Fitting a minibinder to a sulfur acceptor protein

The binder covers a largely helical surface of its target, where leucine, isoleucine and tyrosine side chains lie among lysines and an arginine. The target is the sulfur acceptor for the SufS cysteine desulfurase of Candidatus Karelsulcia muelleri, and the binder is a helical protein of 85 residues. All structures and effects on binding described here are computed, not measured.

Target sequence: MKTLLKKEQRTLILLYYLKKKKILYNYLITLGNKINFYKPKFINKKNILNGCKSQLWLGFLYKKRKIYVFSYSNSILIMGFSFLITKIYSNNFPIDIINHKTSLSYNSLLSELFSYNRTNTIKFILNKIKQEALKYLI

Starting binder: MSEEEEEFFTSKEARLIFSIFKDIGDYFEEASKKGGVKRANFEKALFDVAYIIENFDDDDDDPEETFKKMAKRAKKIVKKYVEKQ

Each step mutates the current lead, meaning the best design so far.

What happens on changing the binder's glutamate 54 to leucine? The glutamate, in helix 3, hydrogen-bonds to target Thr11 and rests against Leu14. The variant is a better predicted binder and becomes the current lead. Leu54 packs against target Arg10 and Thr11, while binder Phe47 gains contact with target Leu31 and Lys34. Arginine and threonine both have nonpolar portions, and covering them may be worth more than the hydrogen bond.

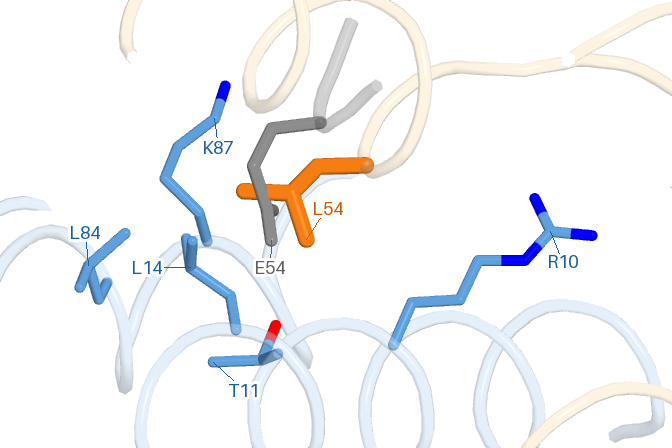
Glutamate 54 to leucine near target Arg10, Thr11 and Leu14, with the old side chain gray, the new one orange and target residues blue. Dashes in these pictures mark polar contacts in a single prediction; the text follows the consensus of the predictions, so the two can differ.

How does the binder respond to changing alanine 14 to isoleucine and phenylalanine 18 to histidine? Both sit in helix 2 and touch target Ile13, and Phe18 also meets target Tyr16 and Tyr17. The result is a large predicted loss. Ile14 reaches target Gln9 and Ile13, but His18 only grazes Ile13. The smaller, more polar ring probably covers this hydrophobic patch poorly, though the paired mutations cannot be judged separately.

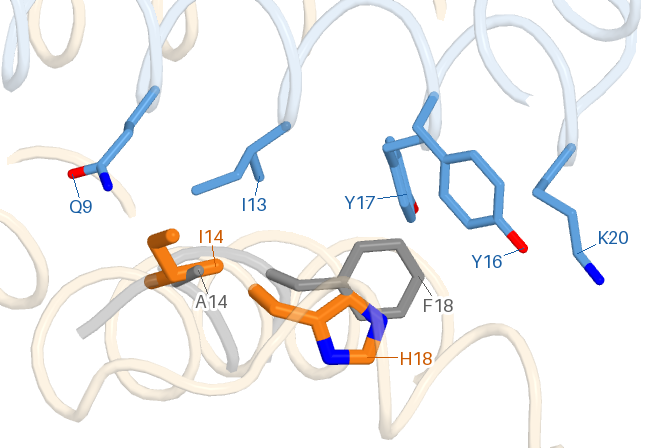
Alanine 14 to isoleucine and phenylalanine 18 to histidine, with target Gln9, Ile13, Tyr16 and Tyr17.

What about isoleucine 53 to glutamine, in binder helix 3? The isoleucine lies against target Arg10, and the two share a backbone hydrogen bond. This is a far poorer predicted binder. No reliable bound arrangement emerges, so there are no new contacts to interpret. A nonpolar side chain may be needed to support this part of the binder beside the arginine.

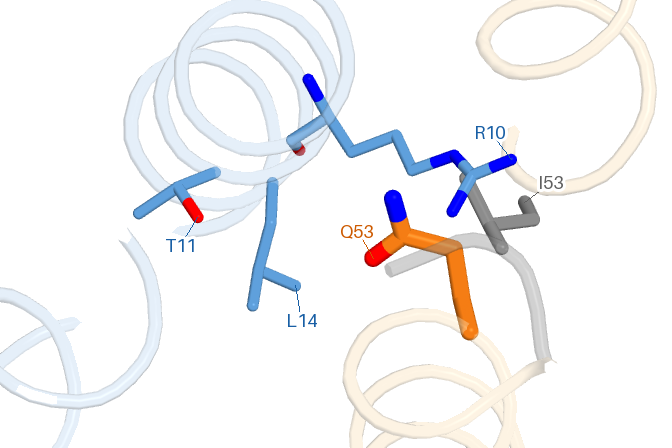
Isoleucine 53 to glutamine, with target Arg10, Thr11 and Leu14.

Does it help to change the binder's leucine 54 to glutamine? The leucine covers target Arg10 and Thr11. The mutation brings a predicted loss, so leucine stays. Gln54 hydrogen-bonds to target Thr11, as the original glutamate does, but gives up the packing. Since a neutral polar residue also trails leucine, nonpolar contact seems to matter beyond the mere removal of charge.

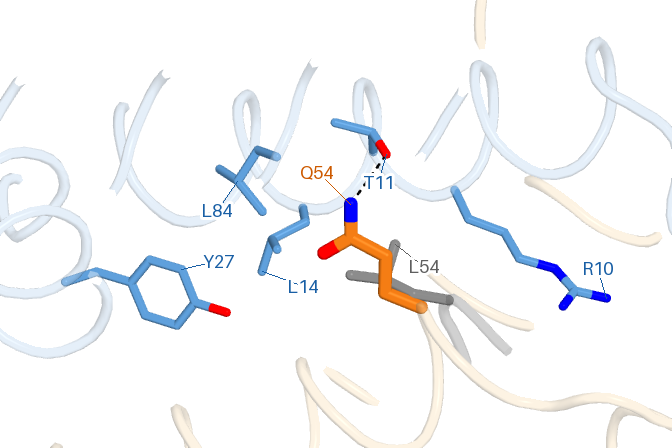
Leucine 54 to glutamine, beside target Arg10, Thr11 and Leu14.

What follows from changing glutamate 5 to serine together with alanine 14 to valine? Binder Glu5, in helix 1, packs against and hydrogen-bonds to target Tyr16, and binder Ala14 touches target Ile13. The pair makes a poorer predicted binder. Val14 keeps the alanine's contact, but Ser5 meets target Ser103 instead, and binder Phe9 also leaves target Tyr16. Uncovering that tyrosine is a plausible cost, although neither mutation is tested alone.

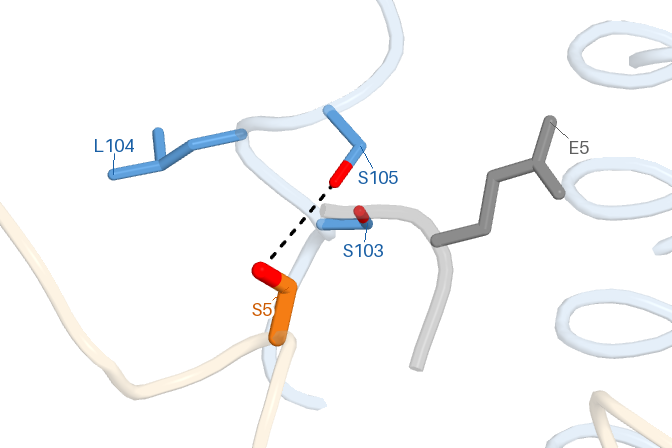
Glutamate 5 to serine near target Ser103, Leu104 and Ser105, with the old binder overlaid on the new pose.

How do phenylalanine 8 to leucine and aspartate 57 to glutamate fare together? In the current lead, neither Phe8 in helix 1 nor Asp57 in a loop holds a steady contact with the target. The step yields a predicted gain, and both mutations are carried forward. Leu8 settles against target Leu12, Tyr16 and Ser105, and binder Glu5 gains a salt bridge to target Lys19. Glu57 has no consistent partner here. A better fit of helix 1 is the likelier explanation, but the credit cannot be divided.

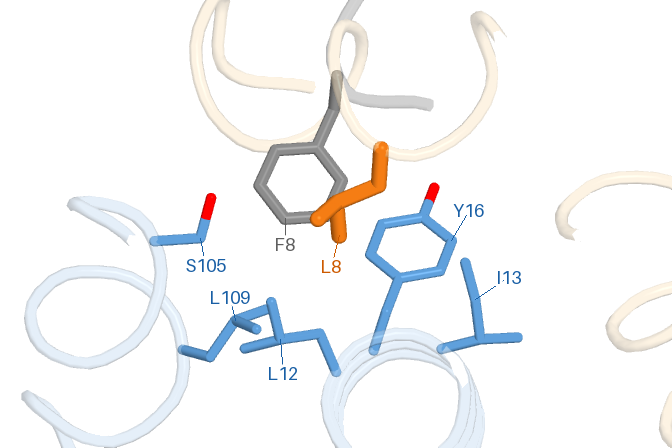
Phenylalanine 8 to leucine, with target Leu12, Tyr16 and Ser105.

What does a larger ring do, on changing phenylalanine 9 to tryptophan? This residue of binder helix 1 rests on target Ile13 and Tyr16. A predicted loss follows. Trp9 touches the same residues, but binder Leu8 loses target Leu12 and binder Glu5 loses its salt bridge. The extra bulk may displace the helix without finding new partners.

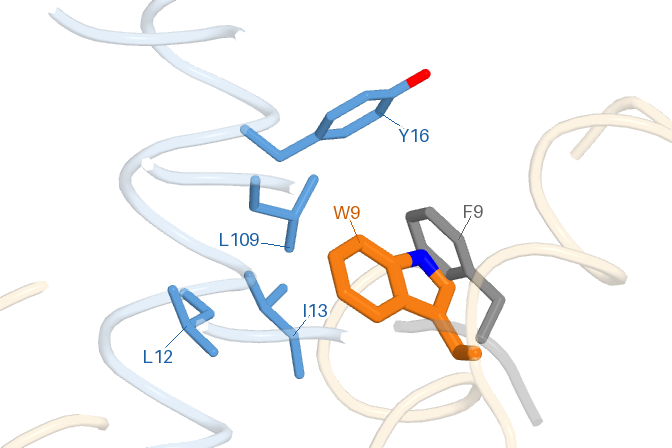
Phenylalanine 9 to tryptophan, beside target Leu12, Ile13 and Tyr16.

What comes of pairing phenylalanine 21 to leucine with leucine 54 to aspartate? Binder Phe21, in helix 2, contacts target Ile13, Leu14 and Tyr17, while binder Leu54 now covers target Arg10, Thr11 and Leu14. The combination is a poorer predicted binder. Leu21 retains the ring's partners, whereas Asp54 only brushes target Arg10, Thr11 and Lys87. Suspicion falls on the aspartate, because glutamate and glutamine also do worse than leucine there.

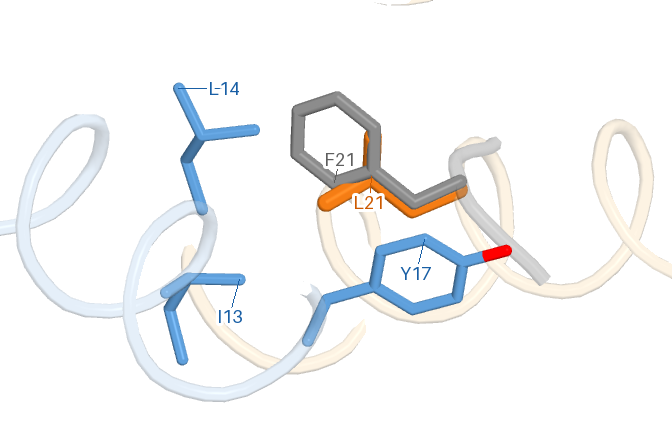
Phenylalanine 21 to leucine, with target Ile13, Leu14 and Tyr17.

How does binder helix 4 take a change of methionine 70 to histidine? The methionine leans on target Arg10. The predicted loss is large. His70 makes no lasting target contact, and the backbone hydrogen bond between binder Ile53 and target Arg10 disappears. New hydrogen bonds from helix 1 do not compensate. The flexible, nonpolar methionine may help seat the arginine in a way that a polar ring cannot.

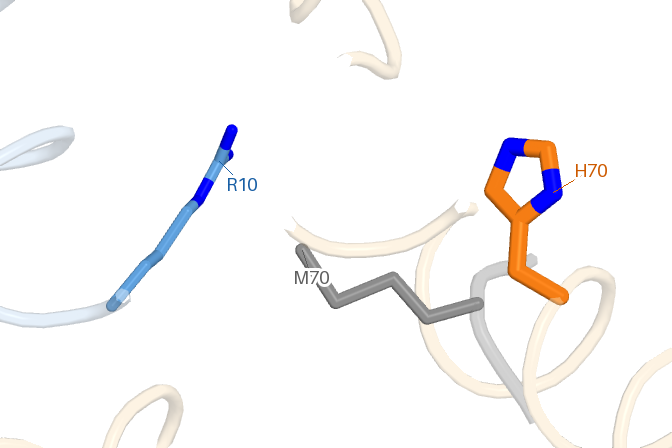
Methionine 70 to histidine, with target Arg10.

What is the effect of phenylalanine 18 to valine? The binder's ring spans target Ile13, Tyr16 and Tyr17. The variant is a far poorer predicted binder. Val18 scarcely reaches target Ile13, and several helix 1 contacts vanish. Valine is nonpolar, so hydrophobicity alone appears insufficient. Together with the earlier histidine variant, this suggests that the site needs a side chain both large and nonpolar.

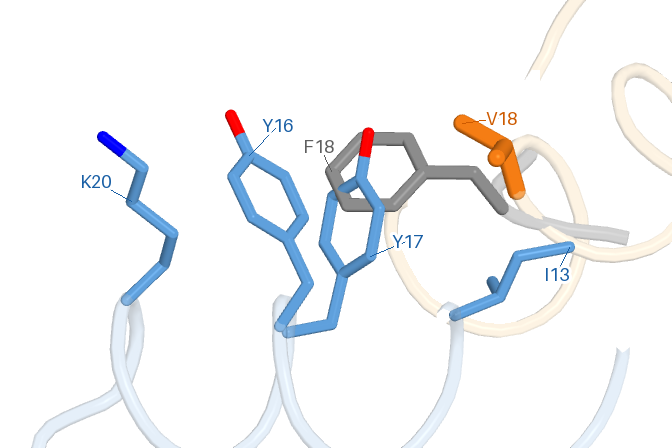
Phenylalanine 18 to valine, with target Ile13, Tyr16 and Tyr17.

Does changing serine 11 to arginine make a difference? The serine, in a binder loop, only skims target Gln9. Predicted binding is about the same, and the current lead stays. Arg11 engages that glutamine just as lightly, while contacts elsewhere come and go. The position is probably too peripheral for the longer side chain to matter.

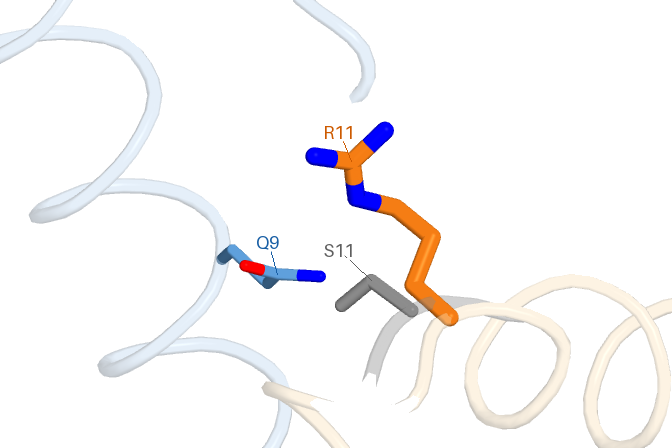
Serine 11 to arginine, near target Gln9.

What results from changing alanine 50 to tyrosine? This small residue in binder helix 3 faces target Leu14 and Tyr27. There is no clear predicted gain or loss, so alanine is retained. Tyr50 hydrogen-bonds to target Thr11 and packs against Thr11, Leu14 and Leu84, but helix 1 loses some contacts, including that of binder Phe9 with target Ile13. These changes may cancel out.

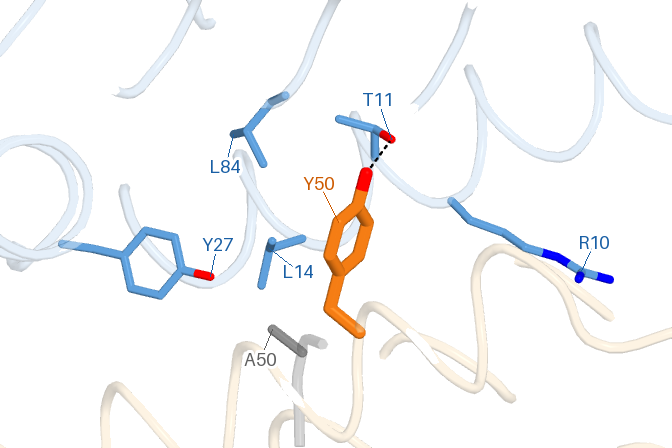
Alanine 50 to tyrosine, among target Thr11, Leu14, Tyr27 and Leu84.

What if the binder takes both glutamate 5 to aspartate and glutamate 13 to isoleucine? Glu5 touches target Tyr16 and Leu109 and pairs with Lys19, while Glu13, in binder helix 2, pairs with target Arg10. The prediction is essentially unchanged, and neither mutation is kept. Asp5 still meets target Tyr16, but the new isoleucine finds no steady partner, and both salt bridges are gone. They may contribute little, as is common for ion pairs exposed to water.

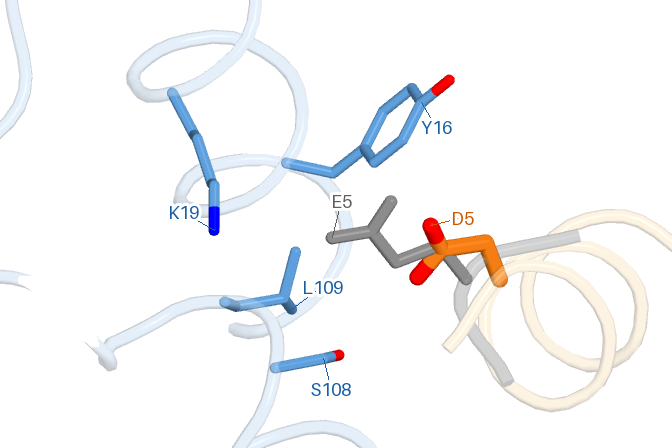
Glutamate 5 to aspartate, with target Tyr16, Lys19 and Leu109.

How does phenylalanine 21 to leucine do by itself? The binder's ring lies against target Ile13, Leu14 and Tyr17, and the residue has a backbone hydrogen bond with that tyrosine. This variant is a better predicted binder and becomes the current lead. Leu21 gives up target Ile13 but keeps the rest. In binder helix 3, Arg39 gains a hydrogen bond to the backbone of target Lys21, and Glu43 meets target Ile23. The smaller side chain may let that helix settle more closely. The result also points to Asp54 as the liability in the earlier pairing.

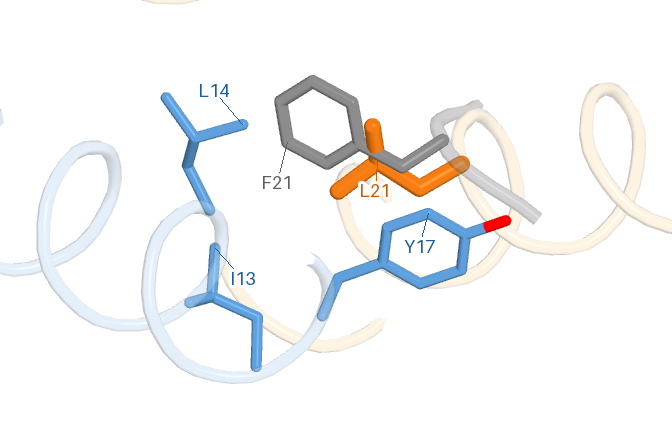
Phenylalanine 21 to leucine, beside target Ile13, Leu14 and Tyr17.

Does it matter if the binder changes aspartate 60 to serine? This loop residue has no regular contact with the target. Predicted binding holds about level, and the aspartate stays. Ser60 finds no partner either, which probably explains why removing the charge has so little effect.

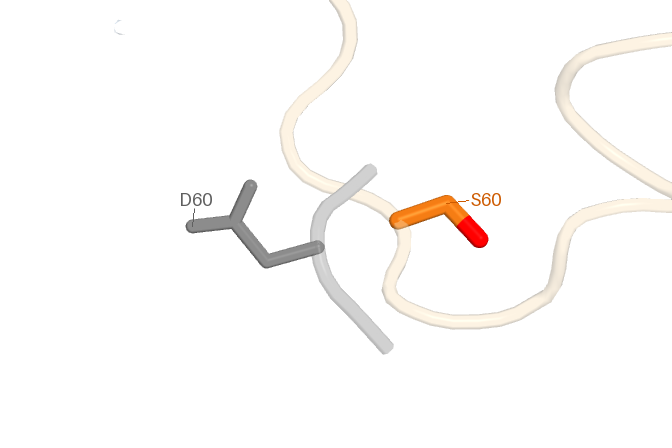
Aspartate 60 to serine, with the old binder overlaid on the new pose and no target residue close enough to draw.

What does a change of shape do, in isoleucine 17 to leucine? The isoleucine, in binder helix 2, nestles against target Arg10 and Ile13. The outcome is a predicted loss. Leu17 keeps both partners, though binder Glu13 loses its salt bridge to target Arg10. An earlier step loses that bridge without clear cost, so the contacts do not readily explain this result.

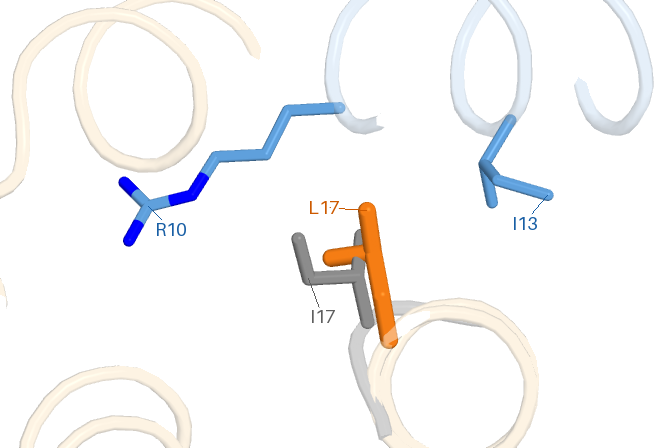
Isoleucine 17 to leucine, with target Arg10 and Ile13.

How do leucine 8 to methionine and leucine 21 to phenylalanine work together? Binder Leu8 touches target Leu12 and Tyr16, and binder Leu21 touches target Leu14 and Tyr17. They make a poorer predicted binder. Met8 keeps the same partners and Phe21 regains target Ile13, but binder Arg39 and Glu43 lose their hold on target Lys21 and Ile23. This mirrors the single mutation at position 21, so the returning ring is a likely cause, while the methionine's effect remains unknown.

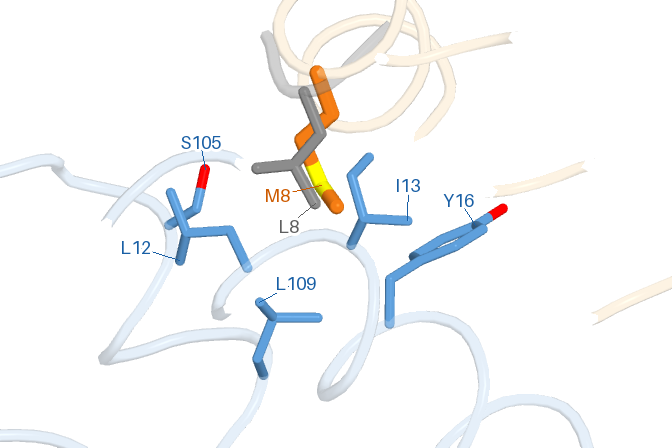
Leucine 8 to methionine, with target Leu12 and Tyr16.

The best design overall carries phenylalanine 8 to leucine, phenylalanine 21 to leucine, glutamate 54 to leucine and aspartate 57 to glutamate. It is a far better predicted binder than the starting design, and its interface is modelled with confidence.

Final binder: MSEEEEELFTSKEARLIFSILKDIGDYFEEASKKGGVKRANFEKALFDVAYIILNFEDDDDDPEETFKKMAKRAKKIVKKYVEKQ

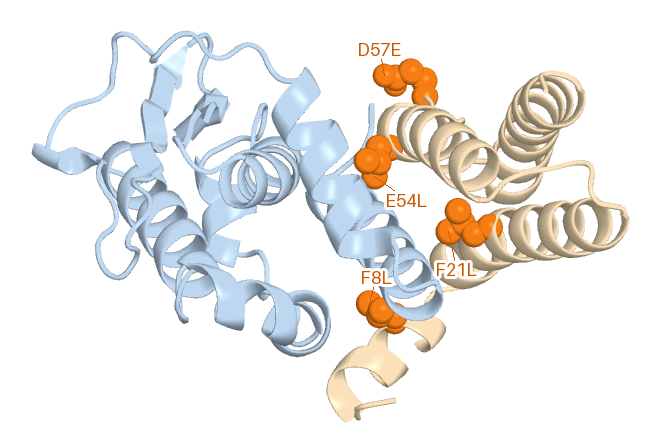
The whole final complex, with the target pale blue, the binder pale orange and side chains that differ from the start as orange spheres.

Against this target, the predictions favor well-fitted nonpolar cover over Leu12, Ile13, Leu14, Tyr16 and Tyr17. On the binder, that means a large nonpolar ring at position 18, phenylalanine over tryptophan at 9, isoleucine over leucine at 17, and leucine over phenylalanine at 21. Leucine also appears to suit position 8, although it is never tested alone. Binder Phe47 extends the interface across target Tyr27, Thr30, Leu31 and Lys34, but no step probes it.

Around target Arg10, the predictions favor nonpolar side chains at binder positions 53, 54 and 70, alongside backbone hydrogen bonds from Ile53 and Phe56. In the final model, binder Glu57 pairs with target Lys2 and binder Asp58 with target Lys6 and Arg10, though the value of those salt bridges is uncertain. The changes to avoid are polar replacements at 53, 54 or 70 and a small or polar residue at 18. Extra bulk at 11 or 50 brings no clear predicted gain.